# Designing a minibinder against a Shimia enoyl-CoA hydratase

A lone cysteine sits on a strand of our target, putative enoyl-CoA hydratase 1 from Shimia, just past a short acidic helix. Around it lies the site where an 87-residue minibinder is modelled. All structures and binding effects here are computed rather than measured.

The target: MISRILKLEDGVGCEFGLSKWVQIEPSMITAFAQATGEQPESSAPDVAPSFLTLSLLSQMIADAVPRTEAESTGINYGFDRVRFVTPVIAGAEIRGRFTLAKYAEPQPGVIETQWNVTVEIKDEEKPALVAQWKNLRFEKDTATLAQAS

The starting binder: SDDDDFDDEYFGRSSSKRPRVIGIFENIKQESLLILARLPDGSYKASLRKDDGSVEVKTFPNLDAALAYAKNLFGNDDDWRIIEFRE

This is the structural model for those sequences.
Amino acid sequence: MISRILKLEDGVGCEFGLSKWVQIEPSMITAFAQATGEQPESSAPDVAPSFLTLSLLSQMIADAVPRTEAESTGINYGFDRVRFVTPVIAGAEIRGRFTLAKYAEPQPGVIETQWNVTVEIKDEEKPALVAQWKNLRFEKDTATLAQAS
Amino acid sequence: SDDDDFDDEYFGRSSSKRPRVIGIFENIKQESLLILARLPDGSYKASLRKDDGSVEVKTFPNLDAALAYAKNLFGNDDDWRIIEFRE
């Protein structure tokens, strides 16, 4: 059987891409607070929660890292490290920069990748966060079996 | 420079310090994958993985040379497709 999942092993060590810019809207902060049951800090109501910024990685990787129609959407498998560096203010634009750090194929049709991620803030030197992020990708037929296990 | 060595730990450092993928091309019938990357010194690396698992690596002084290699590789084979390409 011919696999169609992109086997990006030869790209280890390379930056793969940048996501589109995402503008942090005040409404996103409000919606996140409602969803999580958290109240914004009264002294800093325009500061985006750091977990909101982190949650956007799923959107950002879809922009930055190619996949074929034969493979599943990447599954968040975990982080080895996350460091929040700079608070993000409403109205700021952020994007993810993705470098492939590790690649493994633990079984046929299953790809494990680790990404070094920098979430940049437009016009700022320091990033919003840095992360070591693990993802799993599956060929679509294999994804049903992996989820059942 | 000192700007390249921030005190904070930055895993996704600037692409000027790392190879950057500029192209990914696939031939599904052959099970071949070509990855083009711009190297920090401004040259370009082509990594061609073939169906037997072997990888051929070539380096080119500029983008035009790397693209000429890719076009010659694709040649008469219409089964090559562009997965990603940015200049």

At the outset, binder Pro19 and Val21 lie against that cysteine, Cys14, and form backbone hydrogen bonds with target Glu15. Binder Arg49 pairs with target Glu9 and Asp10, while binder Ile24 and Ile83 meet target Pro66. The binder's first helix rests near target Arg83, Asn116 and Val130. Each mutant is built on the running best, initially this design, and all substitutions are in the binder.

With Asp7Met/Val21Ile/Phe25Tyr/Ile35Leu, would you expect a stronger or weaker binder? Stronger, the prediction says. Binder Asp7 has no steady partner, whereas Met7 lays its flexible, nonpolar side chain against target Arg83 and Val85. The pose shifts, and in the same helix binder Asp3 gains a salt bridge to target Arg81 while binder Phe6 reaches target Ala131.

On the binder's strands, Ile21 keeps the backbone bond to target Glu15, Leu35 stays against target Asp10, and position 25 remains out of contact. A better-seated helix may explain the gain, though no substitution is tested alone. This mutant becomes the running best.

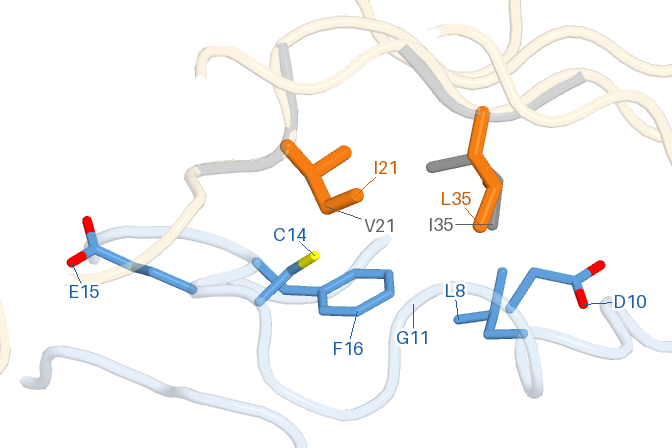
Val21Ile and Ile35Leu near target Asp10, Cys14, Glu15 and Phe16, with old side chains in gray, new ones in orange and target residues in blue. Only one of the repeated predictions is pictured each time, with dashes for its possible hydrogen bonds; some don't hold up in repeat predictions, and the text doesn't count them.

Is binding lost with Phe6Val/Glu31Gln/Leu35Val/Arg49Glu? Yes, predicted binding declines steeply. The mutant cannot be placed reliably on the target, so only the old contacts offer clues. Binder Phe6 covers target Arg81, Val130, Ala131 and Gln132, a broad patch for valine to fill. Binder Glu31 pairs with target Arg4, and binder Leu35 and Arg49 both meet target Asp10, which would probably repel a glutamate at 49.

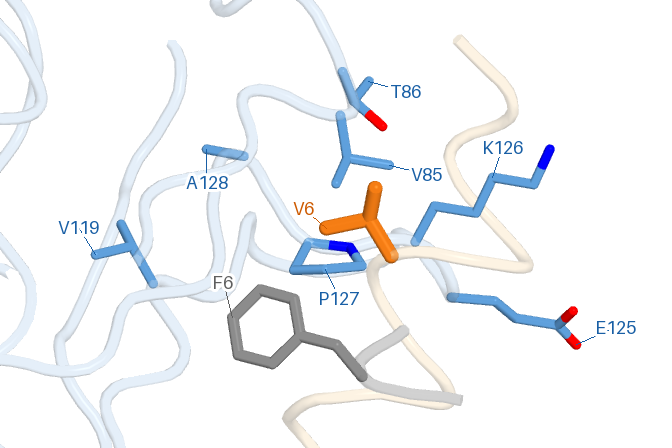
Phe6Val laid onto the earlier design's pose, with target Val85, Lys126 and Pro127 among the residues drawn.

What is Asp3Glu/Phe6Trp/Glu26Thr/Ile83Val likely to do to binding? Likely nothing, as the prediction is about level. In the binder's helix, Glu3 still pairs with target Arg81 and Arg83, and Trp6 covers the same patch as phenylalanine. On its strands, Val83 keeps target Leu6 and Pro66, while Thr26 still hydrogen-bonds to target Arg4, though binder Glu31 loses its salt bridge there. Broadly similar chemistry seems to be tolerated, and the running best stays.

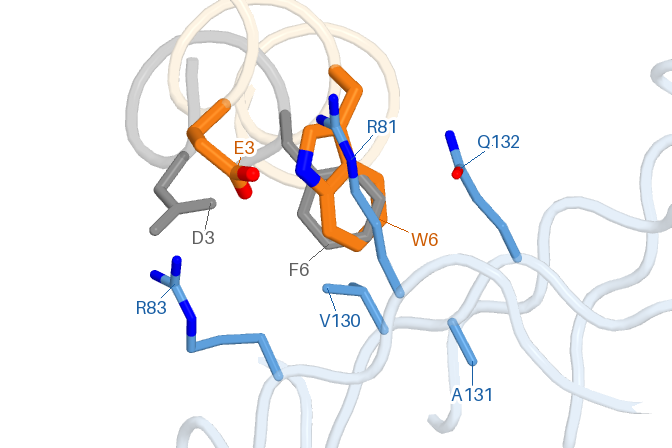
Phe6Trp and Asp3Glu beside target Arg81, Arg83, Val130, Ala131 and Gln132.

If we make Asp3Leu/Pro19Thr/Ile24Val/Leu35His, do we lose affinity? Yes, predicted affinity falls sharply, and no trustworthy complex emerges. Leucine removes the charge that binder Asp3 offers target Arg81 and Arg83. The other substitutions alter the loop proline on target Cys14, the isoleucine on target Phe16 and Pro66, and the leucine on target Asp10. With so many regions disturbed, the blame cannot be assigned.

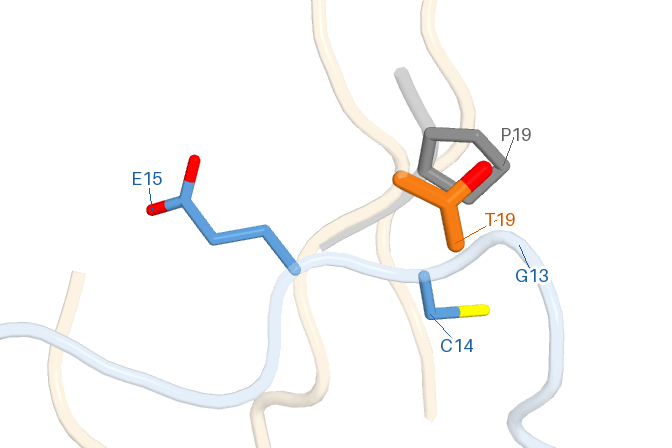
Pro19Thr laid onto the earlier design's pose, next to target Gly13, Cys14 and Glu15.

Does Arg18Ile/Ser47His/Arg49Tyr/Glu84Ala raise binding? It doesn't; it lowers predicted binding a great deal. Binder Ile18 makes closer contact with target Thr99, as binder His47 does with target Asp10, and binder Ala84 stays on target Pro66. Tyr49, however, offers target Asp10 a neutral hydrogen bond where arginine forms salt bridges to both Glu9 and Asp10. The missing charge plausibly outweighs the new packing, although binder Asp3 also loses its bridge to target Arg81.

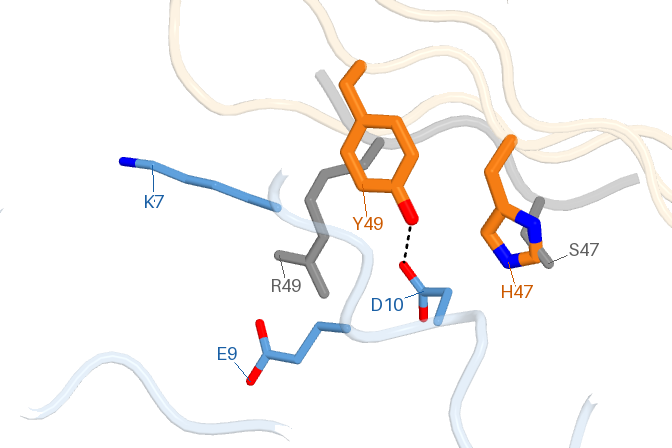
Arg49Tyr and Ser47His with target Lys7, Glu9 and Asp10.

What does Arg18Thr/Ile22Val/Ile28Ala/Glu84Gln do to binding? It enhances predicted binding. In a binder loop, Ile28 rests on target Met1 and Ser3, while the smaller Ala28 only grazes target Ile2 and Arg4. Binder position 18 remains peripheral, 22 has no steady contact, and 84 stays against target Pro66. These contacts don't explain the improvement. All four substitutions are carried forward into the new running best.

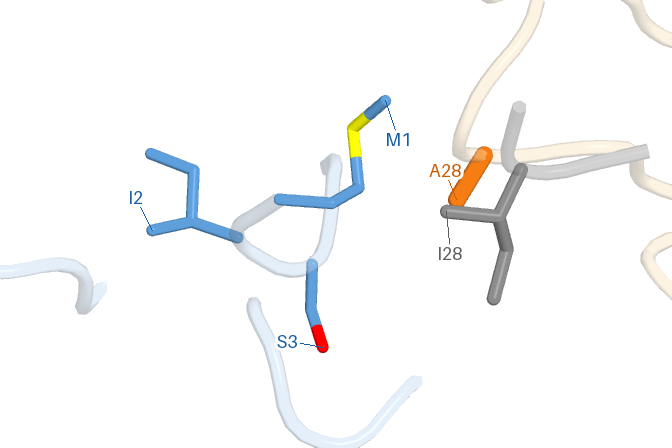
Ile28Ala beside target Met1, Ile2 and Ser3.

Would Arg13Glu/Glu26Gln/Ala37Ile/Ile83Leu give a stronger or weaker binder? Neither; the prediction is comparable to before. Binder Ile37 reaches target Cys14, which alanine only brushes, but binder Pro19 loses its contact there, so the trade may be even. Binder Leu83 holds target Leu6 and Pro66 as isoleucine does, binder Gln26 eases away from Leu6, and position 13 stays out of contact. The running best is unchanged.

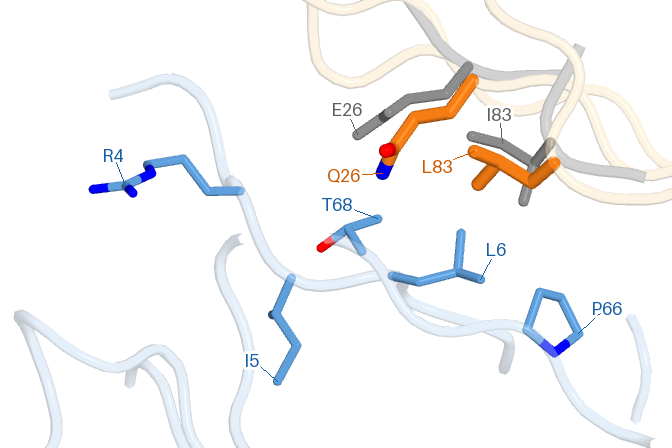
Ile83Leu and Glu26Gln near target Arg4, Leu6, Pro66 and Thr68.

Is binding lost with Asp2Gly/Asp3Gly/Lys29Leu/Ala37Gln? No, it is predicted to be preserved. The glycines give up binder Asp2's backbone bond to target Arg81 and binder Asp3's salt bridges to target Arg81 and Arg83. Binder Gln37 settles against target Cys14, and position 29 still has no partner. Salt bridges at a helix tip often add little because water competes for the charges, though new contacts could also be compensating. We keep the running best.

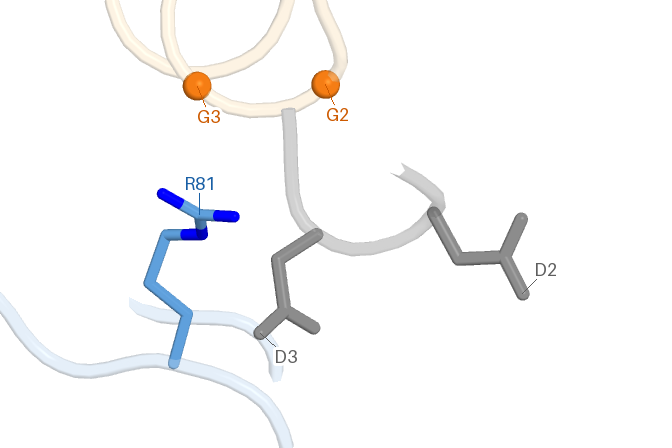
Asp3Gly and Asp2Gly near target Arg81, with the old binder laid onto the new pose.

What is the likely effect of Phe6Gln/Thr18Asn/Ile24Val/Arg49Lys? It is predicted to diminish binding. Binder Gln6 keeps target Arg81 but loses the ring's contacts with target Val130, Ala131 and Gln132. The shorter Val24 no longer reaches target Phe16, and binder Lys49 pairs with target Asp10 but not Glu9. Position 18 remains marginal. Thinner contact in several regions probably adds up.

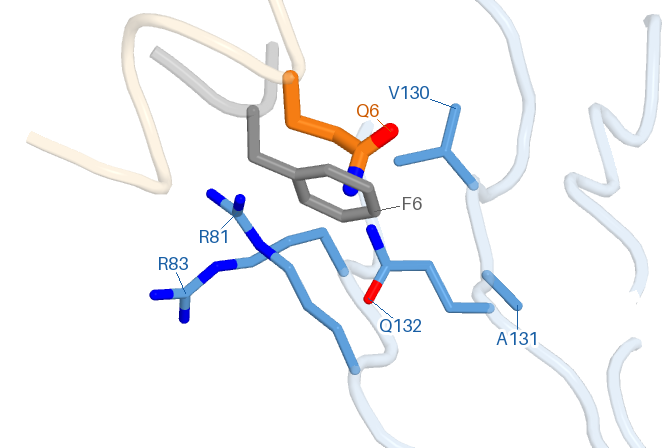
Phe6Gln with target Arg81, Val130, Ala131 and Gln132.

Do we lose affinity with Ile21Ala/Glu26Lys/Glu31Gln/Arg49Lys? Yes, modelled affinity falls a long way. Binder Ala21 keeps the backbone bond to target Glu15 but no longer covers target Cys14. Binder Gln31 trades the salt bridge with target Arg4 for hydrogen bonds to nearby target backbone, and binder Lys26 brings a positive charge against that same arginine. Here Lys49 retains both target Glu9 and Asp10, which points toward lost packing or the charges around Arg4 as causes.

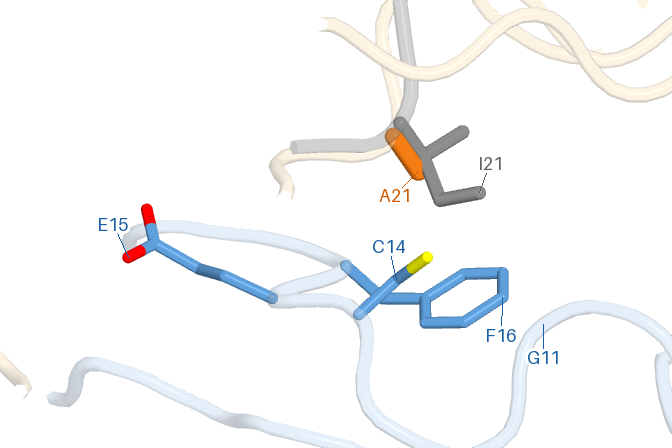
Ile21Ala beside target Cys14, Glu15 and Phe16.

Does Glu9Asp/Tyr10Phe/Thr18Ile/Leu33Gln raise binding? It doesn't; computed binding is flat. Without its hydroxyl, binder residue 10 loses hydrogen bonds to target Asn116 and Ala131, yet the ring still lies on target Asn116 and Val130. Binder Asp9 drops a faint contact, while binder Ile18 and Gln33 engage target Cys14 and Lys7, respectively. The hydroxyl may be dispensable, or these gains may offset it. Nothing is carried forward.

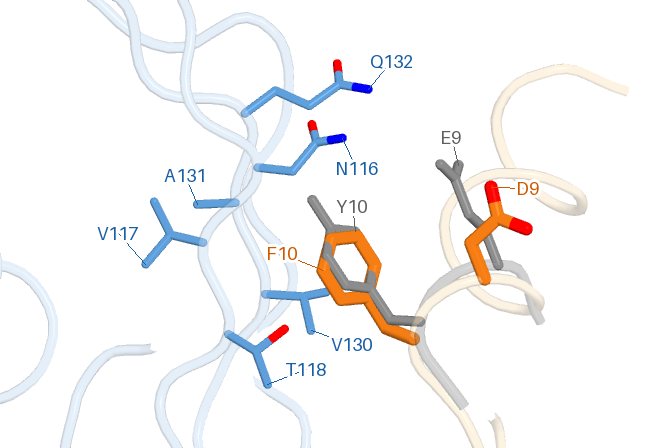
Tyr10Phe and Glu9Asp near target Asn116, Thr118, Val130 and Ala131.

How does Asp3Asn/Glu9Ile/Arg13Val/Arg49Glu affect binding? It severely impairs predicted binding. Binder Glu49 abandons target Glu9 and Asp10 and merely skims target Lys7. Binder Ile9 gains target Val130 and position 13 stays free, but Asn3 lets go of the target's arginines and binder Phe6 loses part of its patch. Since an earlier mutant tolerates losing Asp3, charge reversal at 49 is the likeliest cause.

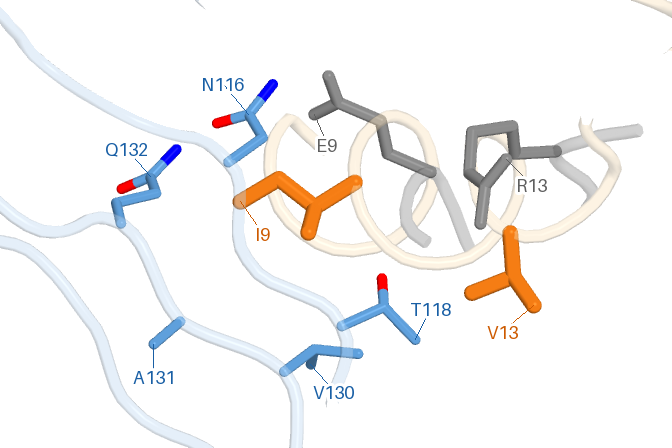
Glu9Ile and Arg13Val near target Asn116, Thr118 and Val130, with the old binder laid onto the new pose.

Would you call Phe11Trp/Thr18Tyr/Arg20Tyr/Glu31Gln a stronger or weaker binder? Weaker, by prediction. Binder Trp11 keeps phenylalanine's contacts with target Val85, Lys126 and Pro127. Binder Tyr20 leans on target Glu15, and Tyr18 drifts out of contact. Binder Gln31 reduces the salt bridge with target Arg4 to a hydrogen bond, and the binder's own Arg81 loses its bridge to target Glu69. The added aromatic bulk apparently fails to replace that charge pairing.

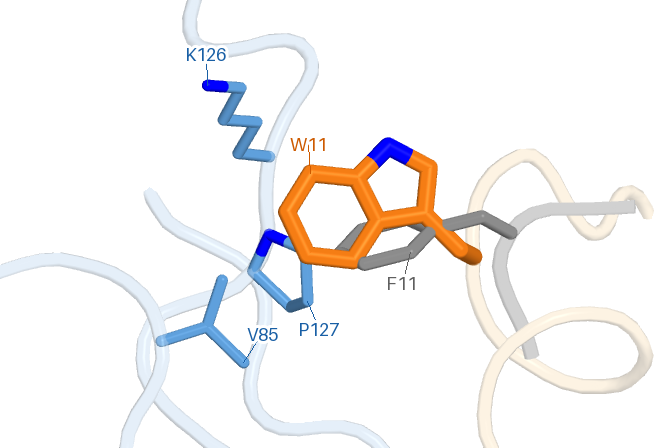
Phe11Trp with target Val85, Lys126 and Pro127.

Is binding lost with Phe6Asn/Glu31Met/Arg49Gln/Arg81Lys? Yes, computed binding declines drastically. Binder Asn6 hardly reaches the patch that phenylalanine covers. The neutral Met31 cannot form a salt bridge with target Arg4, nor Gln49 with target Glu9 and Asp10. Binder Lys81 still pairs with target Glu69, but the pose shifts, suggesting that too many anchors have gone at once.

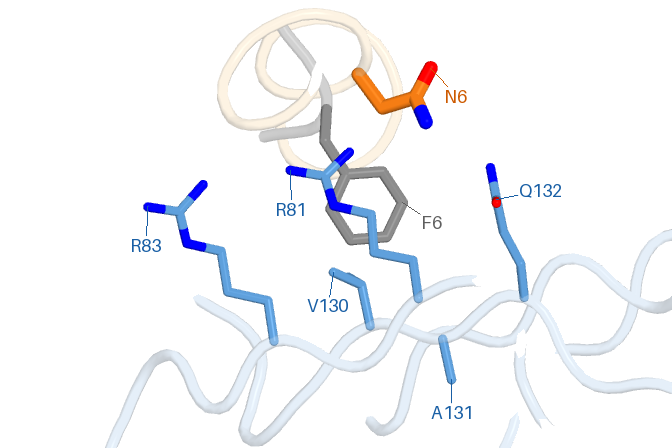
Phe6Asn near target Arg81, Arg83, Val130 and Gln132.

What is Phe11Met/Arg13Phe/Arg20Lys/Val55Ala likely to do? Likely nothing, with predicted binding about the same. Binder Met11 leaves target Val85, Lys126 and Pro127, while Phe13, at a previously idle loop position, finds target Thr118. Binder Lys20 lies against target Glu15 but near the like charge of target Arg97, and binder Ala55 pulls back from target Asp10. Gains and losses may cancel, and the running best stands.

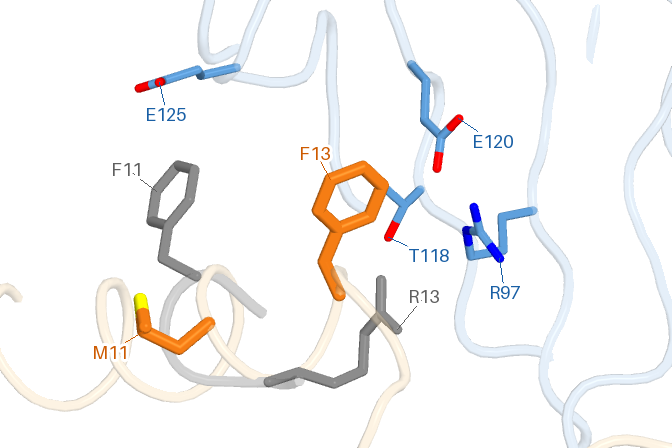
Arg13Phe and Phe11Met near target Arg97, Thr118, Glu120 and Glu125, with the old binder laid onto the new pose.

If we make Asp3Glu/Tyr10Thr/Pro19Val/Arg86Ala, do we lose affinity? Yes, predicted affinity plunges, leaving no dependable pose to inspect. Glu3 is tolerated in an earlier mutant, so suspicion falls on the rest. Threonine lacks the ring that binder Tyr10 spreads over target Asn116 and Val130, valine replaces the rigid proline on target Cys14, and alanine cannot supply binder Arg86's hydrogen bond to the backbone of target Phe16.

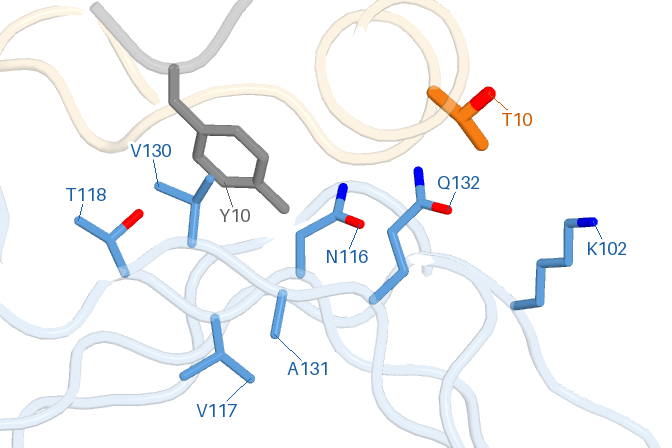
Tyr10Thr laid onto the earlier design's pose, near target Asn116, Thr118, Val130 and Ala131.

The best design overall combines Asp7Met/Val21Ile/Phe25Tyr/Ile35Leu with Arg18Thr/Ile22Val/Ile28Ala/Glu84Gln. It is predicted to bind better than the start, with a confidently modelled interface.

Its sequence: SDDDDFMDEYFGRSSSKTPRIVGIYENAKQESLLLLARLPDGSYKASLRKDDGSVEVKTFPNLDAALAYAKNLFGNDDDWRIIQFRE

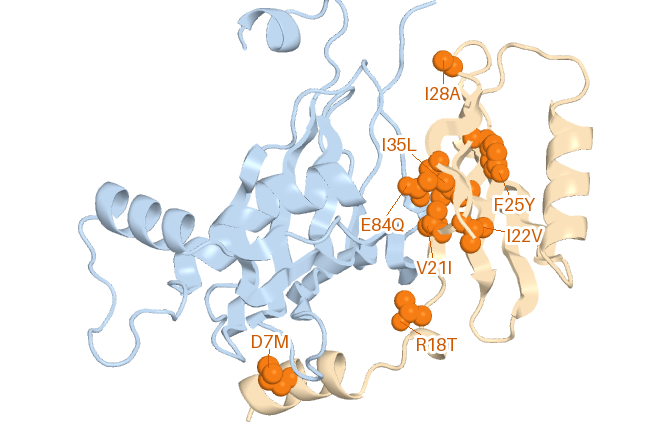
The final complex, with the target in pale blue, the binder in pale orange and side chains that differ from the start as orange spheres.

So what does this target want? Because substitutions always come in groups, each preference is an inference. The predictions most consistently favor arginine at binder position 49, facing target Glu9 and Asp10. Every mutant that replaces it fares worse, even with lysine. The same is true of binder Glu31 opposite target Arg4, although one mutant keeps that glutamate and loses its salt bridge at no apparent cost.

Along the binder's first helix, the predictions favor aromatic rings at 6 and 10, around target Val130, with Met7 beside target Arg83 and Val85. Across target Cys14, Phe16 and Pro66, they favor binder Pro19, Ile21 and Ile24, combining nonpolar packing with backbone bonds to target Glu15. Binder Leu35 and Arg86 seem worth keeping, on thinner evidence, while the helix tip and positions 11, 37 and 83 allow some variety. The things to avoid, by these predictions, are an acidic or neutral residue at 49, small or nonaromatic side chains at 6 and 10, and shortened ones at 21 and 24.